Side-chain changes in an antibody Fv modelled against an IrrE N-terminal-like domain-containing protein

The target was an IrrE N-terminal-like domain-containing protein.

Target sequence: MTIEELLDSYGVELAYFDNELWPRPGIYIDEIKVVFVNKALSDESKKKVIFHELGHIDHDSSQYERRHEEFELQANRHMIRCLLEDEFDKVEDKHEFNYLSFMKRHNLKTTTDEVMVISEYYNLLDAV

Starting Fv, numbered sequentially along each chain (H: heavy, L: light, no prefix for target residues): VH: EVTLKESGPALVKPTQTLTLTCTFSGFSLSNDNAVAGWIRQPPGKALEWLANIDDDDWKLYNPSLKNRLTISKDTSKNQVVLTMTNMDPVDTATYYCARFGNGAAPVWGQGTMVTVSS VL: DIQMTQSPSSLSASVGDRVTITCLASEDISEILAWYQQKPGKAPKLLIYAADRLESGVPSRFSGSGSGTDYTLTISSLQPEDFATYYCQQSRLGRVTFGGGTKVEIK

All structures and binding effects here were predicted from computer models of the interface, not measured.

In trial 1, putting L:I32K into the starting design, the first baseline, loosened its predicted grip on the target. L:I32, in CDR-L1, had rested against the target's I118, and the lysine variant could not be placed reliably. A charged side chain was probably a poor partner for that hydrophobic spot, and the isoleucine stayed.

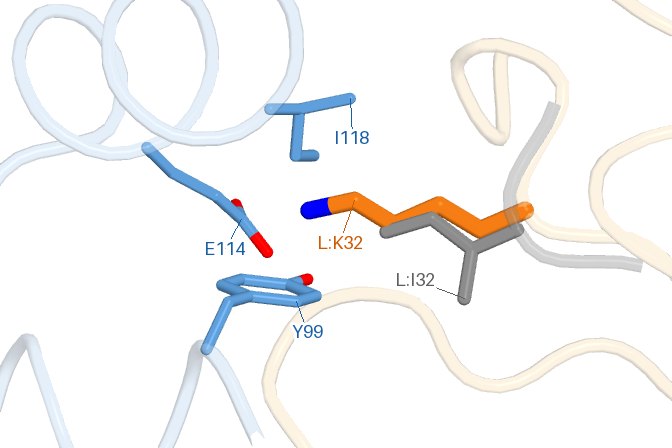
L:I32K laid onto the baseline pose near Y99, E114 and I118, with the old side chain gray, the new one orange and target residues blue. Each close-up shows one of several predicted models, with close polar atoms joined by dashes; the text counts only contacts that most of the models share.

In trial 2, the binder with H:A104P and L:I32A was a weaker predicted hit than the baseline. H:A104, in CDR-H3, had touched H95 and shared a backbone hydrogen bond with it, while L:I32 had covered I118. The variant gave no dependable pose. Proline lacks a backbone NH and alanine has little reach, so either change could have been responsible, and neither was kept.

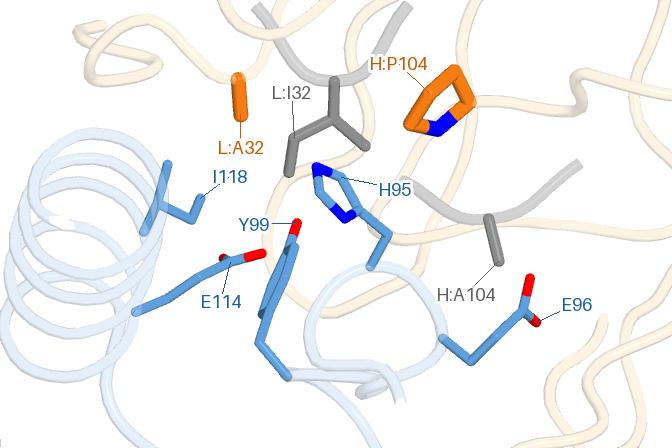
H:A104P and L:I32A with target residues H95, E96, Y99, E114 and I118.

In trial 3, the variant with H:A104P alone showed about the same predicted binding as the baseline. The proline gave up the H95 contacts and only grazed Y122. In possible compensation, H:N33 met N98, and H:N102 hydrogen-bonded to the backbone of F97 and Y99. That made L:I32A the likelier cause of the loss in trial 2, although it was not tested alone. The baseline stayed as it was.

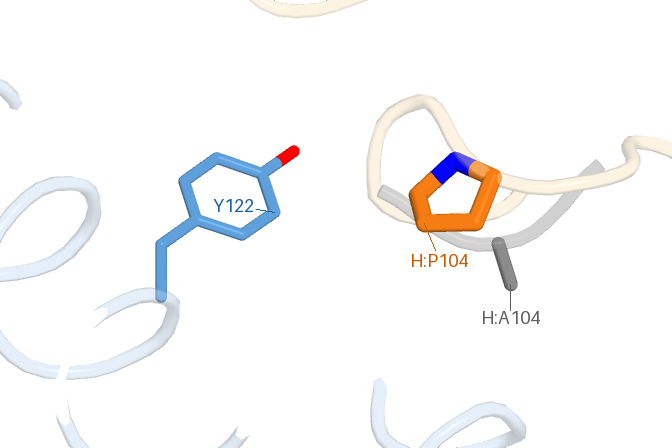
H:A104P near the target's Y122, with the baseline laid onto the new pose.

In trial 4, with H:R99N and L:L93V, the complex was predicted to be less stable. H:R99, in CDR-H3, had been just within reach of E96. L:L93, in CDR-L3, had leaned on E114 and hydrogen-bonded to it through its own backbone. No trustworthy pose emerged for the variant. Removing a positive charge near E96 or putting a shorter, beta-branched residue beside E114 might have hurt, but the effects could not be separated. Both changes were dropped.

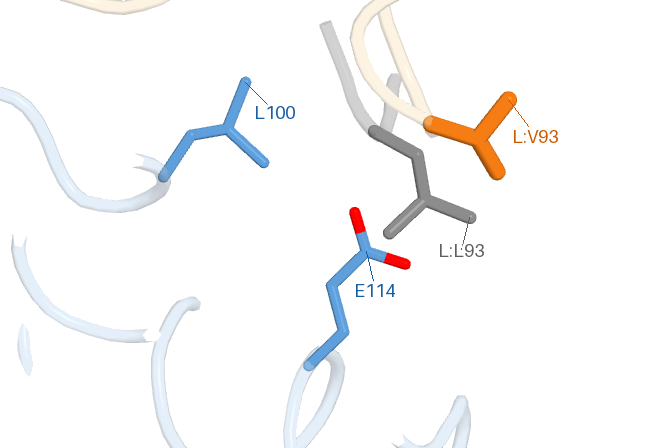
L:L93V laid onto the baseline pose, with target residues L100 and E114.

In trial 5, H:D55Y was expected to improve binding. The CDR-H2 aspartate had hardly reached S101 and R105, whereas tyrosine lay against both. An aromatic ring offers a broad surface to an arginine side chain, which may explain the gain. Elsewhere, H:N33 picked up contacts with E96 and N98, the backbone of H:G101 hydrogen-bonded to N98, and H:A104 stopped packing against H95. This variant became the baseline.

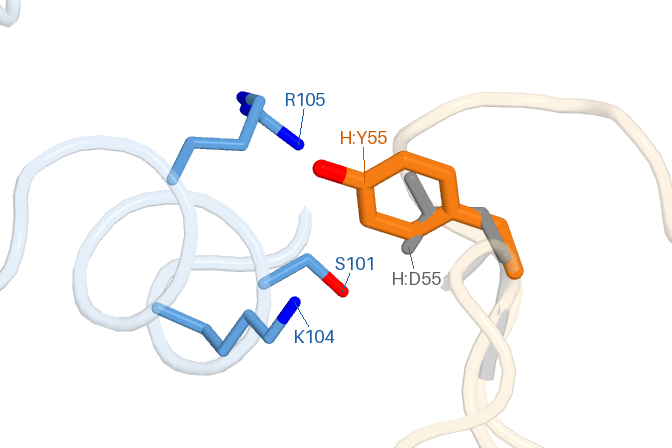
H:D55Y with target residues S101, K104 and R105.

In trial 6, adding H:G101I to the new baseline loosened its modelled grip. The CDR-H3 isoleucine reached E96, but the glycine's backbone hydrogen bond to N98 disappeared. H:N33 left F97 and switched its hydrogen bond from the backbone of N98 to that of E96, and H:D32 lost its bond to R105. The added bulk seemed to disturb neighbouring CDR-H1, and glycine was retained.

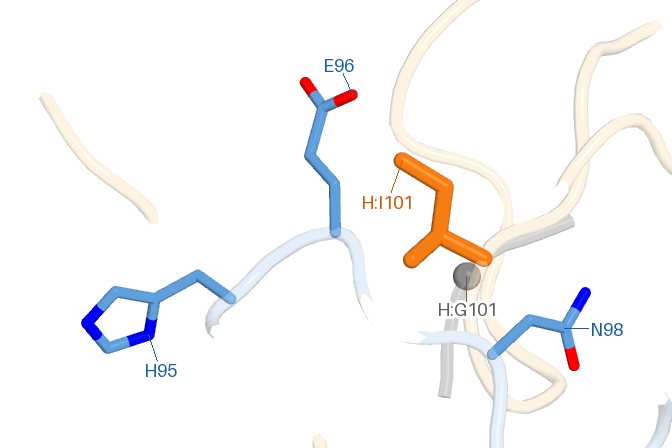
H:G101I with target residues H95, E96 and N98.

In trial 7, the binder with H:D32I and H:V35I, both in CDR-H1, was a stronger predicted hit than the baseline. H:I32 lay against R105, replacing the aspartate's backbone hydrogen bond. H:I35 kept the valine's contact with N98 and extended to L100, which H:W58 now touched too. Better nonpolar coverage of this helix apparently outweighed losing the H:D56 salt bridge to K104 and the hydrogen bonds of H:G101 to N98 and H:N102 to F97. Neither change could be credited alone, and both were carried forward.

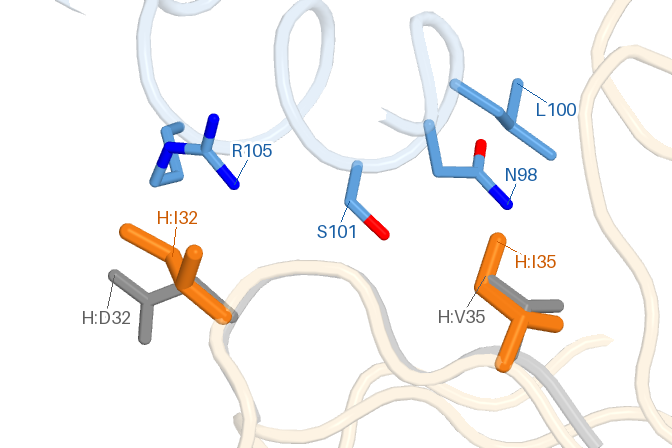
H:D32I and H:V35I with target residues N98, L100, S101 and R105.

In trial 8, the variant with H:W58E and L:G94I showed greatly reduced predicted binding. The CDR-H2 tryptophan had spanned L100 and K104, whereas glutamate only formed a salt bridge with K104. In CDR-L3, isoleucine pressed on L100, where glycine had merely skimmed L100 and E114. Other contacts appeared, including an H:D54 salt bridge to K104, but L:R92 and L:L93 came off T111, and H:N102 lost a hydrogen bond to Y121. Charge pairing may have been a poor substitute for the ring, or the isoleucine may have shifted its loop. The pair was discarded.

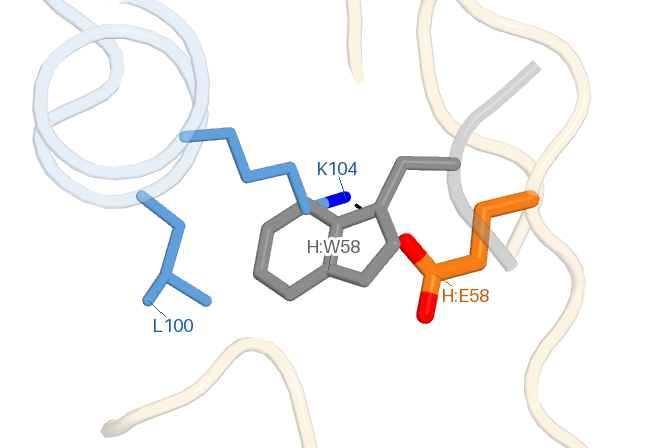
H:W58E with target residues L100 and K104.

In trial 9, H:Y55E was expected to weaken binding severely. The baseline tyrosine had sat against S101, and the glutamate variant could not be positioned with confidence. Both acidic residues had now fared worse than tyrosine here despite the nearby R105, suggesting that this site valued ring surface over an opposite charge. Tyrosine stayed.

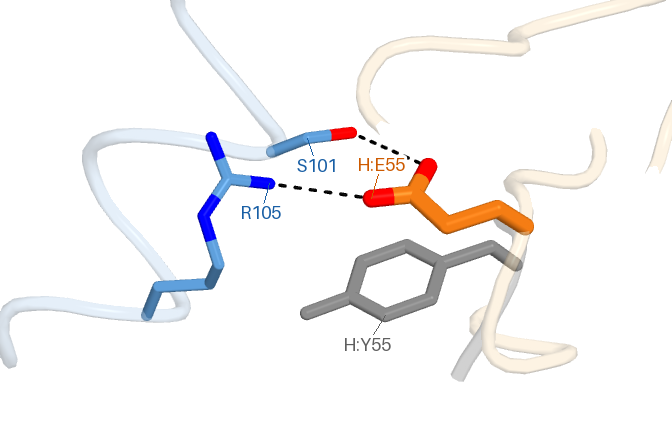
H:Y55E with target residues S101 and R105.

In trial 10, with H:I35L, the complex was predicted to be about as stable as before. Leucine held on to N98 but no longer reached L100. That contact therefore seemed dispensable for this position, perhaps because H:W58 also covered L100. The baseline kept isoleucine.

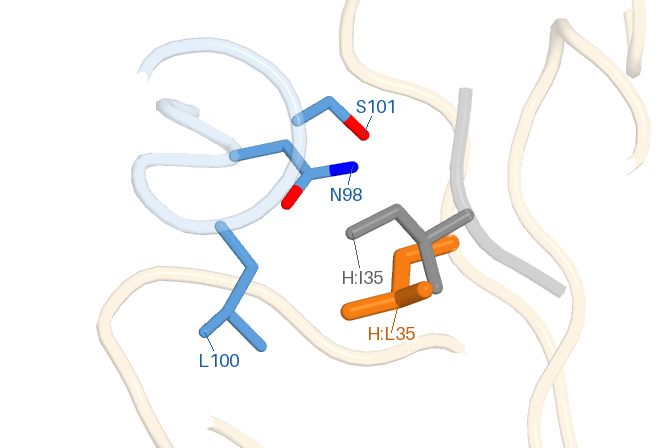
H:I35L with target residues N98, L100 and S101.

In trial 11, grafting H:G103F onto the baseline improved its predicted grip. The CDR-H3 glycine had only brushed Y99, while phenylalanine settled against Y99, I118 and Y122. These aromatic and aliphatic side chains form a natural seat for a phenyl ring, and filling it probably drove the gain. H:N102 exchanged its hydrogen bond to Y121 for bonds to the backbone of F97 and Y99, while L:Y49 and L:A50 lost touch with Y122. The change joined the baseline.

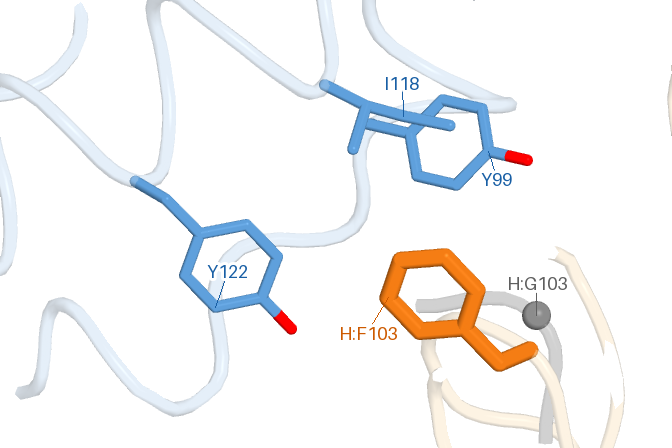
H:G103F with target residues Y99, I118 and Y122.

In trial 12, the binder with H:N102F and H:F103M was a far weaker predicted hit than the baseline. H:F102 still touched Y99 but lacked the asparagine's hydrogen bonds to the target backbone. H:M103 also stayed on Y99, but met F97 and Y121 instead of I118 and Y122. H:Y55 lost R105, and H:R99 lost the salt bridge it had by then formed with E96. New polar contacts from H:N33, H:D56 and H:A104 did not make up the difference. Either the missing hydrogen bonds or the vacated hydrophobic patch could have been costly, and neither change was kept.

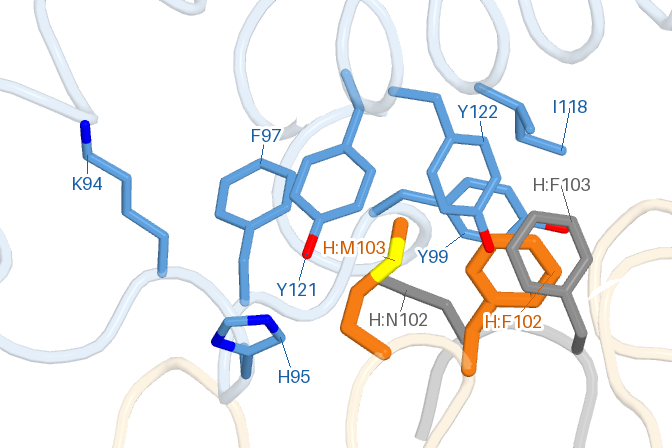
H:N102F and H:F103M, with the baseline laid onto the new pose, among target residues K94, H95, F97, Y99, I118, Y121 and Y122.

In trial 13, the variant with H:N33Y and L:L93N showed sharply reduced computed binding. H:N33, in CDR-H1, had fitted against E96, F97 and N98 and hydrogen-bonded to the N98 backbone. L:L93 had covered T111 and E114, with a backbone hydrogen bond to the latter. Without a reliable pose, the cause remained uncertain: tyrosine may have been too large for the first site, or asparagine too polar to replace leucine at the second. The baseline was unchanged.

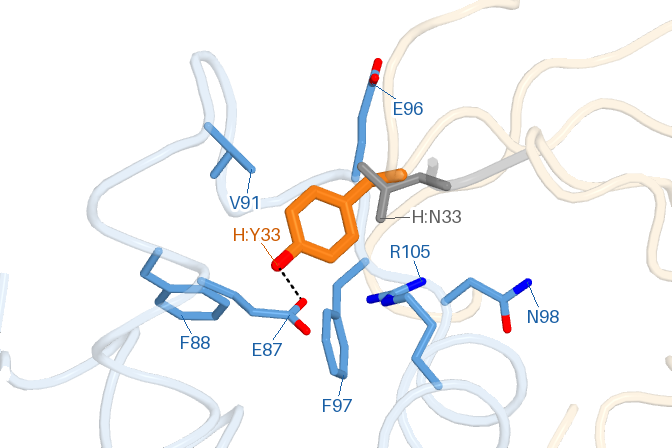
H:N33Y with target residues E87, F88, V91, E96, F97, N98 and R105.

In trial 14, once the binder acquired H:I35Y and H:R99H, the modelled complex was less stable. Tyrosine touched N98 and L100 as isoleucine had, but histidine, shorter than arginine and mostly neutral, scarcely reached E96 and made no salt bridge. H:N33 stopped packing against N98, while H:N102 gained contact there and H:D54 leaned on S101. The lost salt bridge was a plausible cause, though crowding by tyrosine could not be excluded. Both changes were left behind.

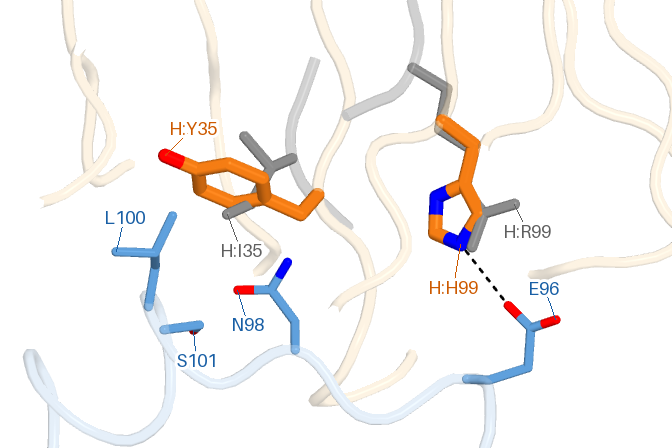
H:I35Y and H:R99H with target residues E96, N98, L100 and S101.

In trial 15, H:G101I, now on the updated baseline, was expected to weaken binding greatly. The glycine had been only lightly in contact with N98, and isoleucine again met E96. H:Y55 came away from R105, although L:A50 regained Y122 and salt bridges formed from H:D56 to K104 and L:R53 to D126. These contacts did not explain so large a drop. Taken with trial 6, it suggested that the loop needed glycine's small size or backbone freedom, and glycine stayed.

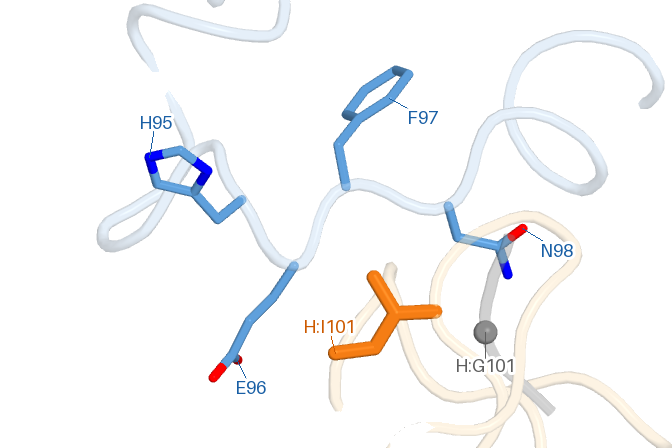
H:G101I with target residues H95, E96, F97 and N98.

In trial 16, introducing H:N102L loosened the baseline's predicted grip by a wide margin. The asparagine had lain against Y99 and hydrogen-bonded to the backbone of F97 and Y99, and no convincing pose was found with leucine. Leucine is similar in size but has no side-chain amide, so hydrogen bonding was probably what this position supplied. The same loss may have contributed in trial 12. The change was not kept.

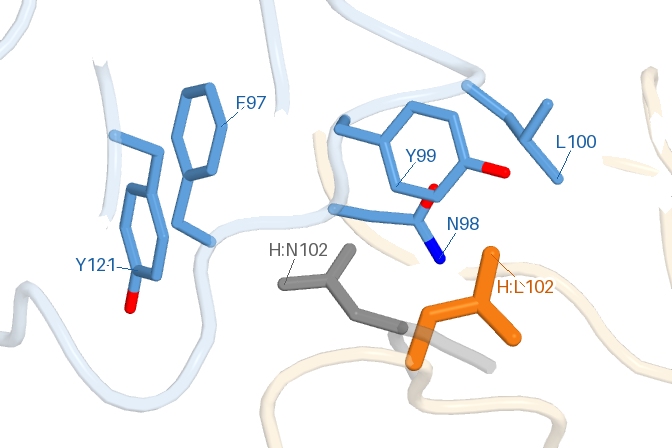
H:N102L with target residues F97, N98, Y99, L100 and Y121.

The best design overall came from trial 11 and carried H:D32I, H:V35I, H:D55Y and H:G103F. It was predicted to bind far better than the start, with moderate confidence in the modelled interface.

Final Fv: VH: EVTLKESGPALVKPTQTLTLTCTFSGFSLSNINAIAGWIRQPPGKALEWLANIDYDDWKLYNPSLKNRLTISKDTSKNQVVLTMTNMDPVDTATYYCARFGNFAAPVWGQGTMVTVSS VL: DIQMTQSPSSLSASVGDRVTITCLASEDISEILAWYQQKPGKAPKLLIYAADRLESGVPSRFSGSGSGTDYTLTISSLQPEDFATYYCQQSRLGRVTFGGGTKVEIK

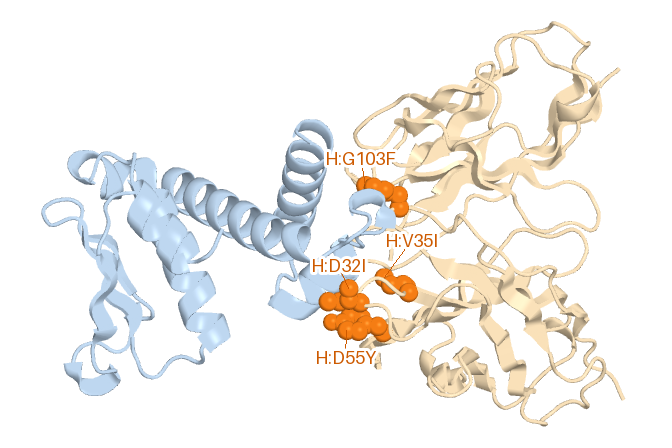
The whole final complex, with the target pale blue, the binder pale orange and the side chains that differ from the start as orange spheres.

The predictions favored a binder that combined hydrogen bonds to the target backbone at F97 to Y99 with aromatic and aliphatic contacts on the surrounding helices. Asparagines at H:33 and H:102 supplied those bonds. The clearest gains came from rings: phenylalanine at H:103 against Y99, I118 and Y122, and tyrosine at H:55 against S101 and R105. The models also preferred isoleucine at L:32 beside I118 and glycine at H:101, and accepted either isoleucine or leucine at H:35 beside N98. Support for H:N33, H:I32 on R105, H:W58 across L100 and K104, H:R99 opposite E96, and L:L93 on T111 and E114 was less direct, because it came from paired changes.

The predictions disfavored lysine at L:32, acidic residues at H:55, a bulky branched residue at H:101 and hydrophobic replacements for H:N102. Several variants gained salt bridges and were still predicted to bind far worse, so the models favored preserving the ring contacts and the hydrogen bonds to the target backbone over adding charge pairs.